# Designing a minibinder against the toxin RelE

Our target is the addiction module toxin RelE, from Enterobacterales.

Target sequence: MVNNKKKKAHPVKLMDEARAELFSLDAVNRAEFISAIDDFELYGPAHAMVDTEKIEGELYELKTQSPTHWLRGFYFHLQDGLYVITHIFAKKTNKTPKANKEIGLTRYKAFKEAMTRAAIVKSKKSGK

Starting binder: SFFEEFAKEDPEVIRFLKRNYGDDSSSFANEVFDYLIKEGEAKGLSAEEAKAELQAVLRSLKQ

In silico complex, binder last:
């Protein structure tokens, strides 16, 4: 191998709600999800060992599992290779509950609206 | 200390930080570190105390 150092070229941030959800998982599930995010930051959505799937529009699903649960994280690409996780949950069945999809989409839309609002405020300051 | 007990209950989070937190920390490693500092603050530590104690725990793992 030419280089043993690993570069994390796909930075991941968590919305405050998703970070709280991560740390509310039991330790086994949390460890698995941390490993999945670690892998994602290294390899990205196209080459990660964890599975990914498009949910709706710009929202995607990161998939992993523990011995007891399927683990899911909804995410989107913000810009410049930065990804944002909106919702993390554990489930006992393979099917993704409709309520979790709605949570992920609602948070994504709220995040995008907040970004638009911030851009408007910044533009007004620059226009002075 | 709080972080010594945390490391016993959640060793994989601590191992993740030991591997990934430092001069070129990943975005996610920074998120986890900062979260733990806030947890230490919630238990009554100053930010400086929490940071020093967490870093000491990270350094003390394996000899």
């Amino acid at each position: 191998m030419v280089n043993n150092k690993k570069k994390k070229a796909h930075p991941v941030k968590l919305m405050d709600e998703a970070r709280a959800e991560l740390f509310s998982l039991d330790a086994v599930n949390r460890a698995e999800f941390i490993s999945a995010i670690d892998d994602f930051e290294l390899y990205g959505p196209a080459h990660a060992m964890v599975d990914t799937e498009k949910i709706e529009g710009e929202l995607y699903e990161l998939k992993t599992q523990s011995p007891t649960h399927w683990l899911r994280g909804f995410y989107f690409h913000l810009q410049d290779g930065l990804y944002v996780i909106t919702h993390i949950f554990a489930k006992k069945t393979n099917k993704t509950p409709k309520a979790n999809k709605e949570i992920g989409l609602t948070r994504y839309k709220a995040f995008k609206e907040a970004m638009t609002r911030a851009a408007i405020v910044k533009s007004k300051k620059s226009g002075k | 200390s709080f972080f010594e007990e945390f490391a016993k209950e959640d060793p994989e989070v601590i191992r993740f930080l030991k591997r990934n937190y430092g001069d070129d920390s990943s975005s996610f490693a920074n998120e986890v570190f900062d979260y733990l500092i806030k947890e230490g603050e919630a238990k009554g530590l100053s930010a400086e105390e929490a940071k020093a104690e967490l870093q000491a725990v990270l350094r003390s793992l394996k000899q």

Every structure and binding outcome we discuss is a computed prediction, and none has been measured.

## Design 1

We begin with V13->I, F16->W and N20->Q, which rank far worse than the starting binder, our incumbent. In binder helix 2, I13 reaches target F23 and W16 adds a hydrogen bond to target D38, while Q20 stays peripheral. But binder E12 loses target A31, and binder E31 loses its hydrogen bond to the target's L14 backbone. Perhaps the extra bulk unsettles the fit.

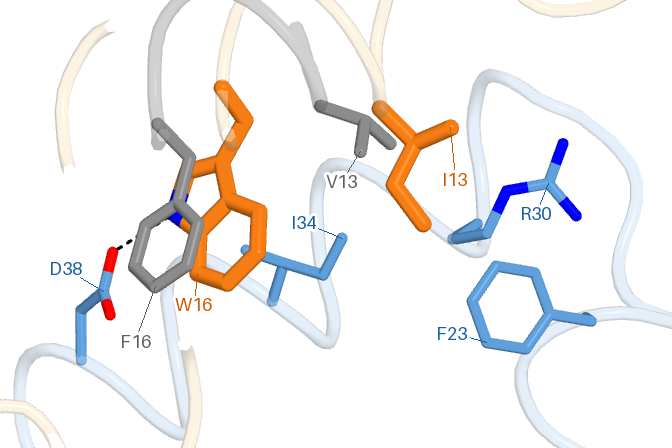
V13->I and F16->W beside target F23, R30, I34 and D38, with old side chains gray, new ones orange and target residues blue. Only one of the repeated predictions is pictured each time, with dashes for its possible hydrogen bonds; the text counts only contacts that most of the models share.

## Design 2

With N20->K and E31->Q, the design is predicted to bind far worse. Binder N20 only grazes the target, whereas E31, in helix 3, bonds to the target's L14 backbone and forms a salt bridge with target R19. The variant cannot be placed reliably, so contacts cannot tell us which swap matters.

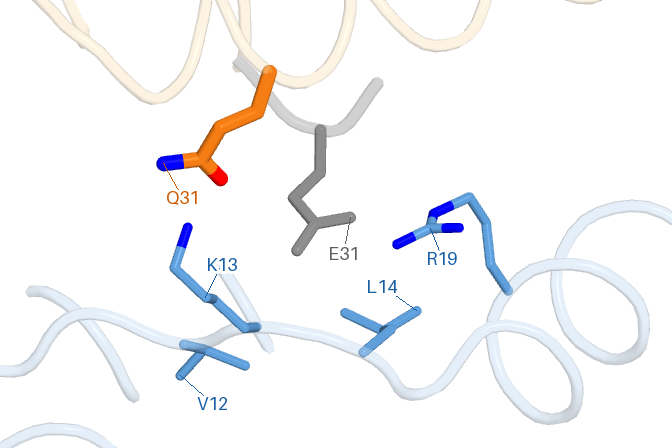
E31->Q overlaid on the incumbent's pose, near target V12, K13, L14 and R19.

## Design 3

Now take F6->Y, E12->D and E31->Q: this design ranks better and becomes the incumbent. Binder Q31 gives up the salt bridge but hydrogen-bonds to the backbone of both target V12 and L14. An amide can donate and accept hydrogen bonds, which plausibly suits that strand. Binder Y6 brushes target F23, and D12 keeps contact with target A31. Since Q31 also appears in design 2, we credit the combination.

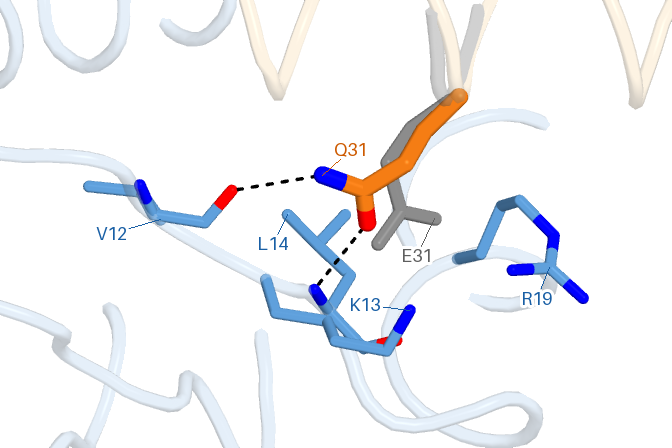
E31->Q with target V12, K13, L14 and R19.

## Design 4

Next come N20->K, S25->I and S27->A, ranking far worse. In the incumbent, binder N20 hydrogen-bonds to target K8 and binder S27 to the target's V12 backbone, while loop residue S25 has no lasting partner. Losing the S27 hydroxyl may hurt, but we have no trustworthy pose to check.

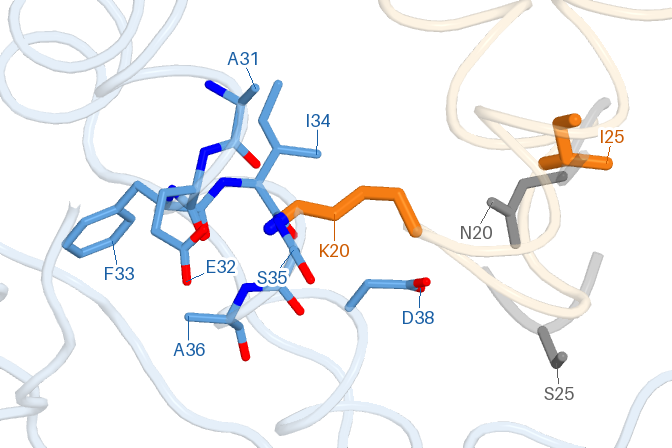
N20->K and S25->I overlaid on the incumbent's pose, with target A31 through A36 and D38.

## Design 5

S25->L, Q31->S and Q55->D make predicted binding far worse and leave the placement uncertain. Of these binder positions, only 31 steadily engages the incumbent's target. Serine may be too short to reach both V12 and L14 on the target strand.

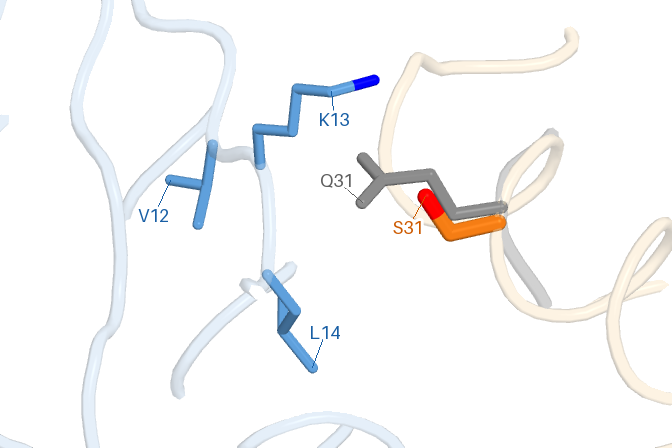
Q31->S overlaid on the incumbent's pose, near target V12, K13 and L14.

## Design 6

Swapping binder R19->L and Y35->Q gives a far worse ranking. The first swap removes a positive charge near target K5, which sounds helpful. The second removes an aromatic ring resting against target R19 and F23. That loss may dominate, although no dependable complex emerges.

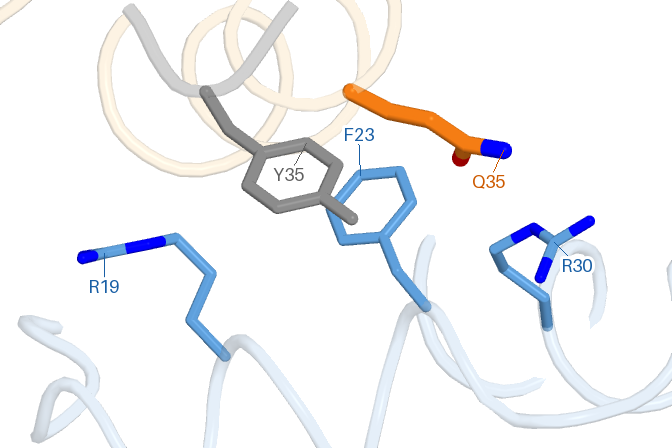
Y35->Q overlaid on the incumbent's pose, near target R19, F23 and R30.

## Design 7

Here the binder takes D10->E, R19->E and S26->D, and ranks far worse. Its E10 preserves the salt bridge to target R30, but E19 and D26 find no steady partners, and S27 loses target P11. Loop position 26 ordinarily lies near target E41, so an acid there may be repelled.

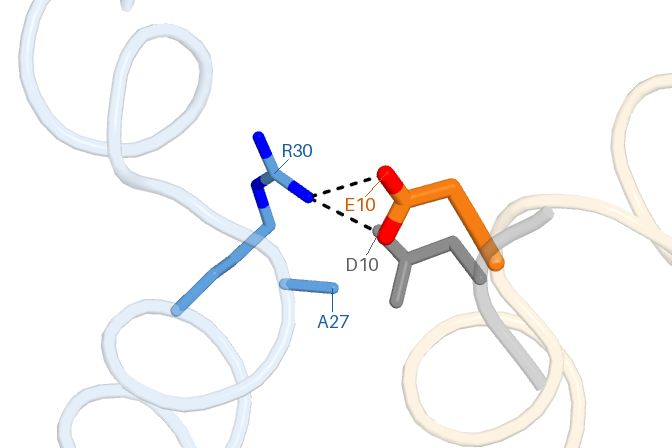
D10->E with target A27 and R30.

## Design 8

The design carrying D10->L, F28->I and V32->E is predicted to bind far worse, with no clear binding arrangement. Consider what it risks. Leucine cannot salt-bridge to target R30. Binder F28 nestles among target L14, L22, I34 and I37, a hydrophobic pocket that isoleucine may fill poorly. And binder V32 touches target F23, an unlikely home for a charge.

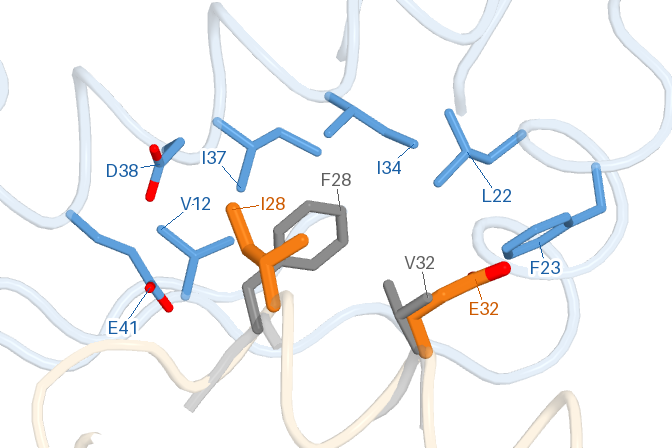
F28->I and V32->E overlaid on the incumbent's pose, with target residues including L22, F23, I34 and I37.

## Design 9

Together, D12->L, N20->K and S27->A rank far worse. They replace the binder residues contacting target A31, K8 and V12, respectively, and the new pose is unresolved. As in design 4, the swaps at 20 and 27 travel together, so we cannot separate their effects.

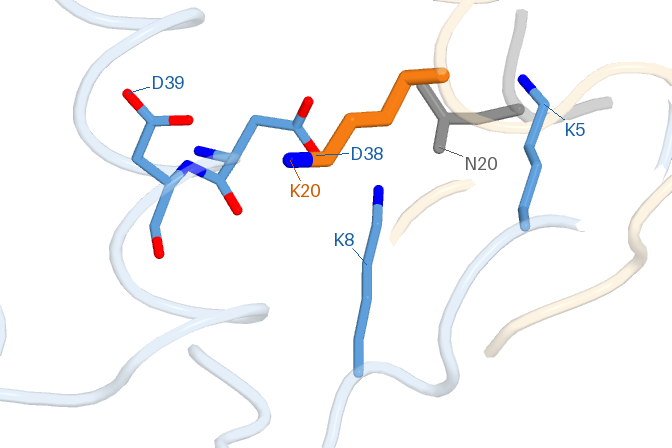
N20->K overlaid on the incumbent's pose, near target K5, K8, D38 and D39.

## Design 10

With E9->K and K38->E, the design is predicted to bind better, and both swaps enter the incumbent. Binder position 9 merely skims target A27 either way. In helix 3, however, K38 sits near the similarly charged target R19, and E38 turns that encounter into a salt bridge. This is the likelier source of the gain, though neither swap is tested alone.

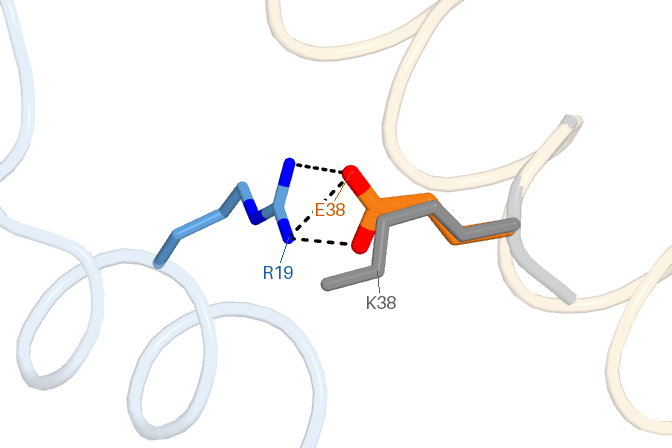
K38->E with target R19.

## Design 11

Our next swaps, V13->Q, S26->I and Y35->F, rank far worse and yield no reliable pose. Binder V13 lies against target F23 and R30, where glutamine may be too long. Isoleucine's side chain cannot hydrogen-bond to target E41, the partner of binder S26. F35 retains a ring, losing only the hydroxyl.

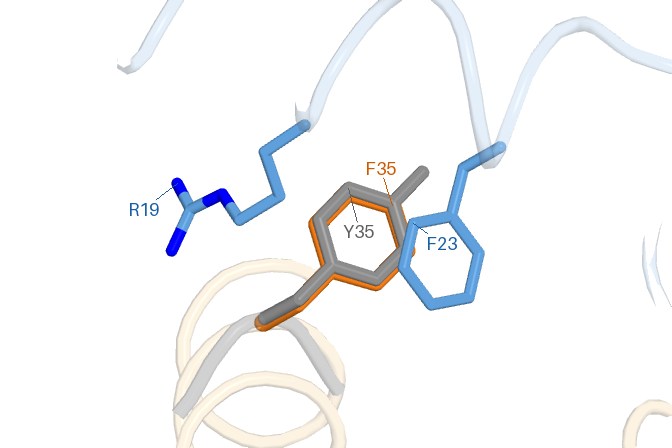
Y35->F overlaid on the incumbent's pose, near target R19 and F23.

## Design 12

For D23->V, Y35->F and E38->Y, predicted binding is far worse. Binder D23 has no regular target contact, while Y35 and E38 both engage target R19. Giving up the salt bridge is a reasonable suspect, but the modelled placement is too doubtful to say more.

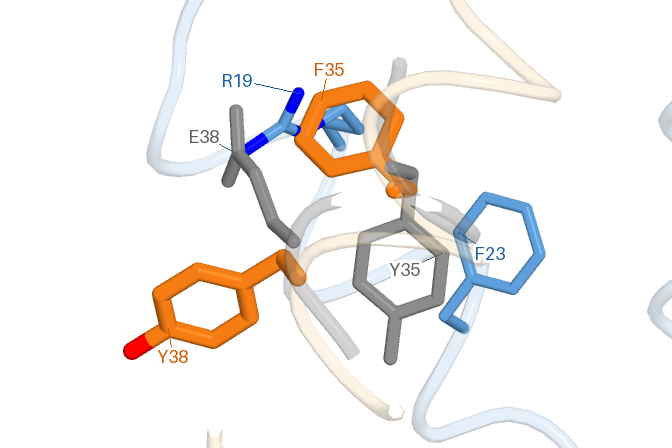
Y35->F and E38->Y overlaid on the incumbent's pose, near target R19 and F23.

## Design 13

Now we try Y6->W, D12->W and S26->Q, which rank far worse. Binder W6 leans on target F23, W12 spreads from target A31 to I34 and S35, and Q26 meets target P11. Meanwhile, hydrogen bonds to target E41 and K8 disappear, and binder V13 and S27 lose target F23 and P11, respectively. The larger side chains seem to gain contacts at the expense of the existing fit.

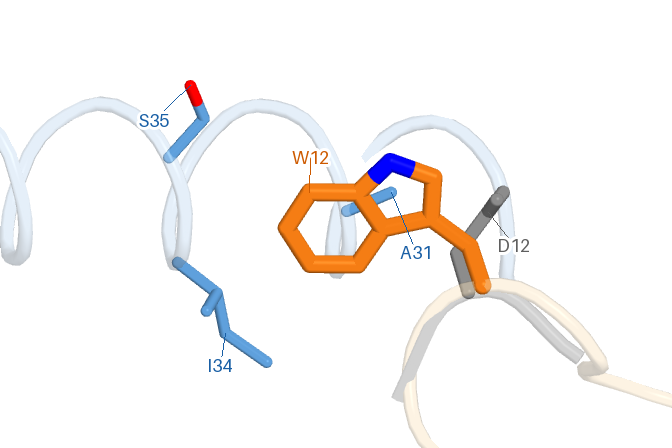
D12->W with target A31, I34 and S35.

## Design 14

F28->L, Y35->F and I37->V rank about the same, so the incumbent stays. Binder L28 keeps target I34, I37 and the hydrogen bond to E41, but loses L14 and L22. Binder F35 still covers target R19 and F23, and V37 stays off the interface. Binder V13 also loses target F23, and S26 its bond to target E41. The contacts don't explain why these losses cost so little. Still, the result suggests that Y35->F alone does not account for designs 11 and 12.

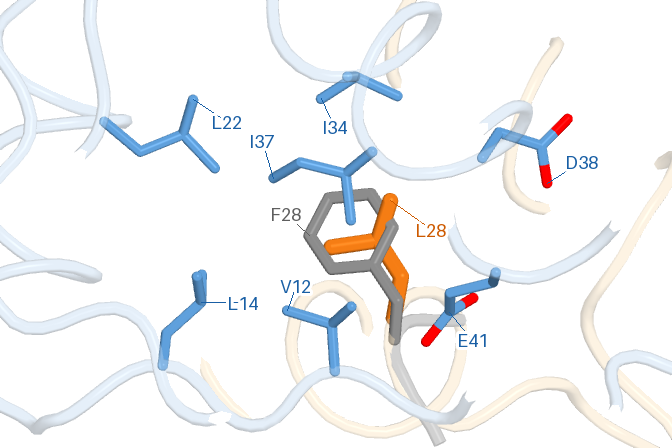
F28->L with target residues including L14, L22, I34, I37 and E41.

## Design 15

The pair F16->M and Y35->W ranks worse. Binder M16 keeps target I34 but loses D38, while W35 additionally reaches target L14. Elsewhere, binder S25 picks up target K7 and K8, but V13, S26 and V32 lose target R30, E41 and F23, respectively. This looks like a shifted fit, which either swap could cause.

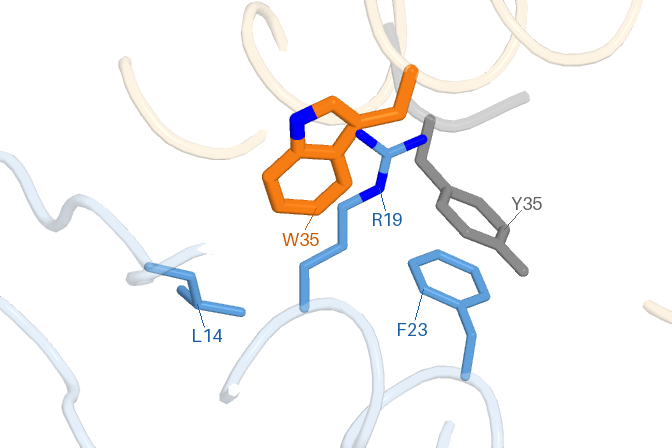
Y35->W with target L14, R19 and F23.

## Design 16

With V13->T and N20->K, the design is predicted to bind better and takes over as incumbent. Binder T13, similar in size to valine, keeps target F23 and exchanges R30 for I34. Binder K20 trades the hydrogen bond to target K8 for packing and a salt bridge with target D38. That charge pairing plausibly helps, but remember that K20 also appears in designs 2, 4 and 9. The accompanying changes evidently matter.

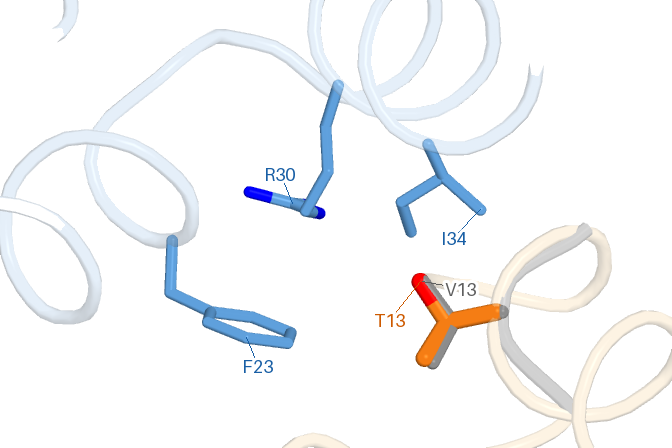
V13->T with target F23, R30 and I34.

## What this target wants

Design 16 is our overall best, ranking far better than the start, with a confidently predicted interface. It carries F6->Y, E9->K, E12->D, V13->T, N20->K, E31->Q and K38->E.

Final binder: SFFEEYAKKDPDTIRFLKRKYGDDSSSFANQVFDYLIEEGEAKGLSAEEAKAELQAVLRSLKQ

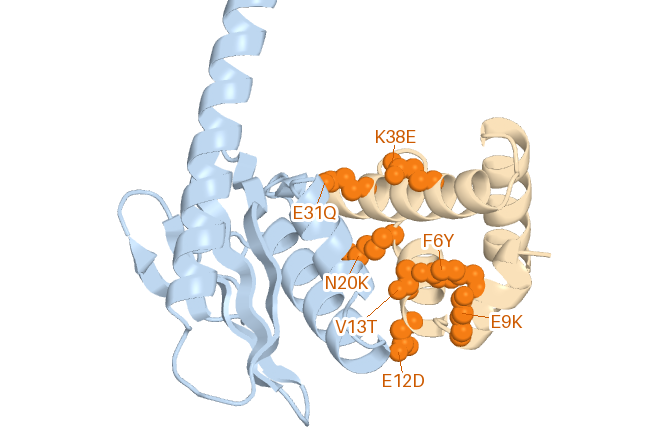
The final complex, target pale blue and binder pale orange, with side chains that differ from the start as orange spheres.

So what do the predictions favor? First, a hydrophobic center on the binder: F28 in the pocket around target I34 and I37, F16 against target I34, V32 against target F23, and Y35 over target R19 and F23. Leucine at 28 and phenylalanine at 35 appear tolerable, and position 13 suits a compact side chain.

Second, they favor hydrogen-bonding partners: binder S27 and Q31 along the target strand's backbone, and binder S26 and the F28 backbone at target E41. Third, they favor complementary charges, pairing binder D10 with target R30, binder K20 with target D38, and binder E38 with target R19.

Because swaps always come in groups, our cautions concern combinations. The predictions disfavor those that crowd the interface with tryptophan, put an acid at binder 26 or 32, remove the ring at 35, or shorten the strand-binding side chains at 27 and 31.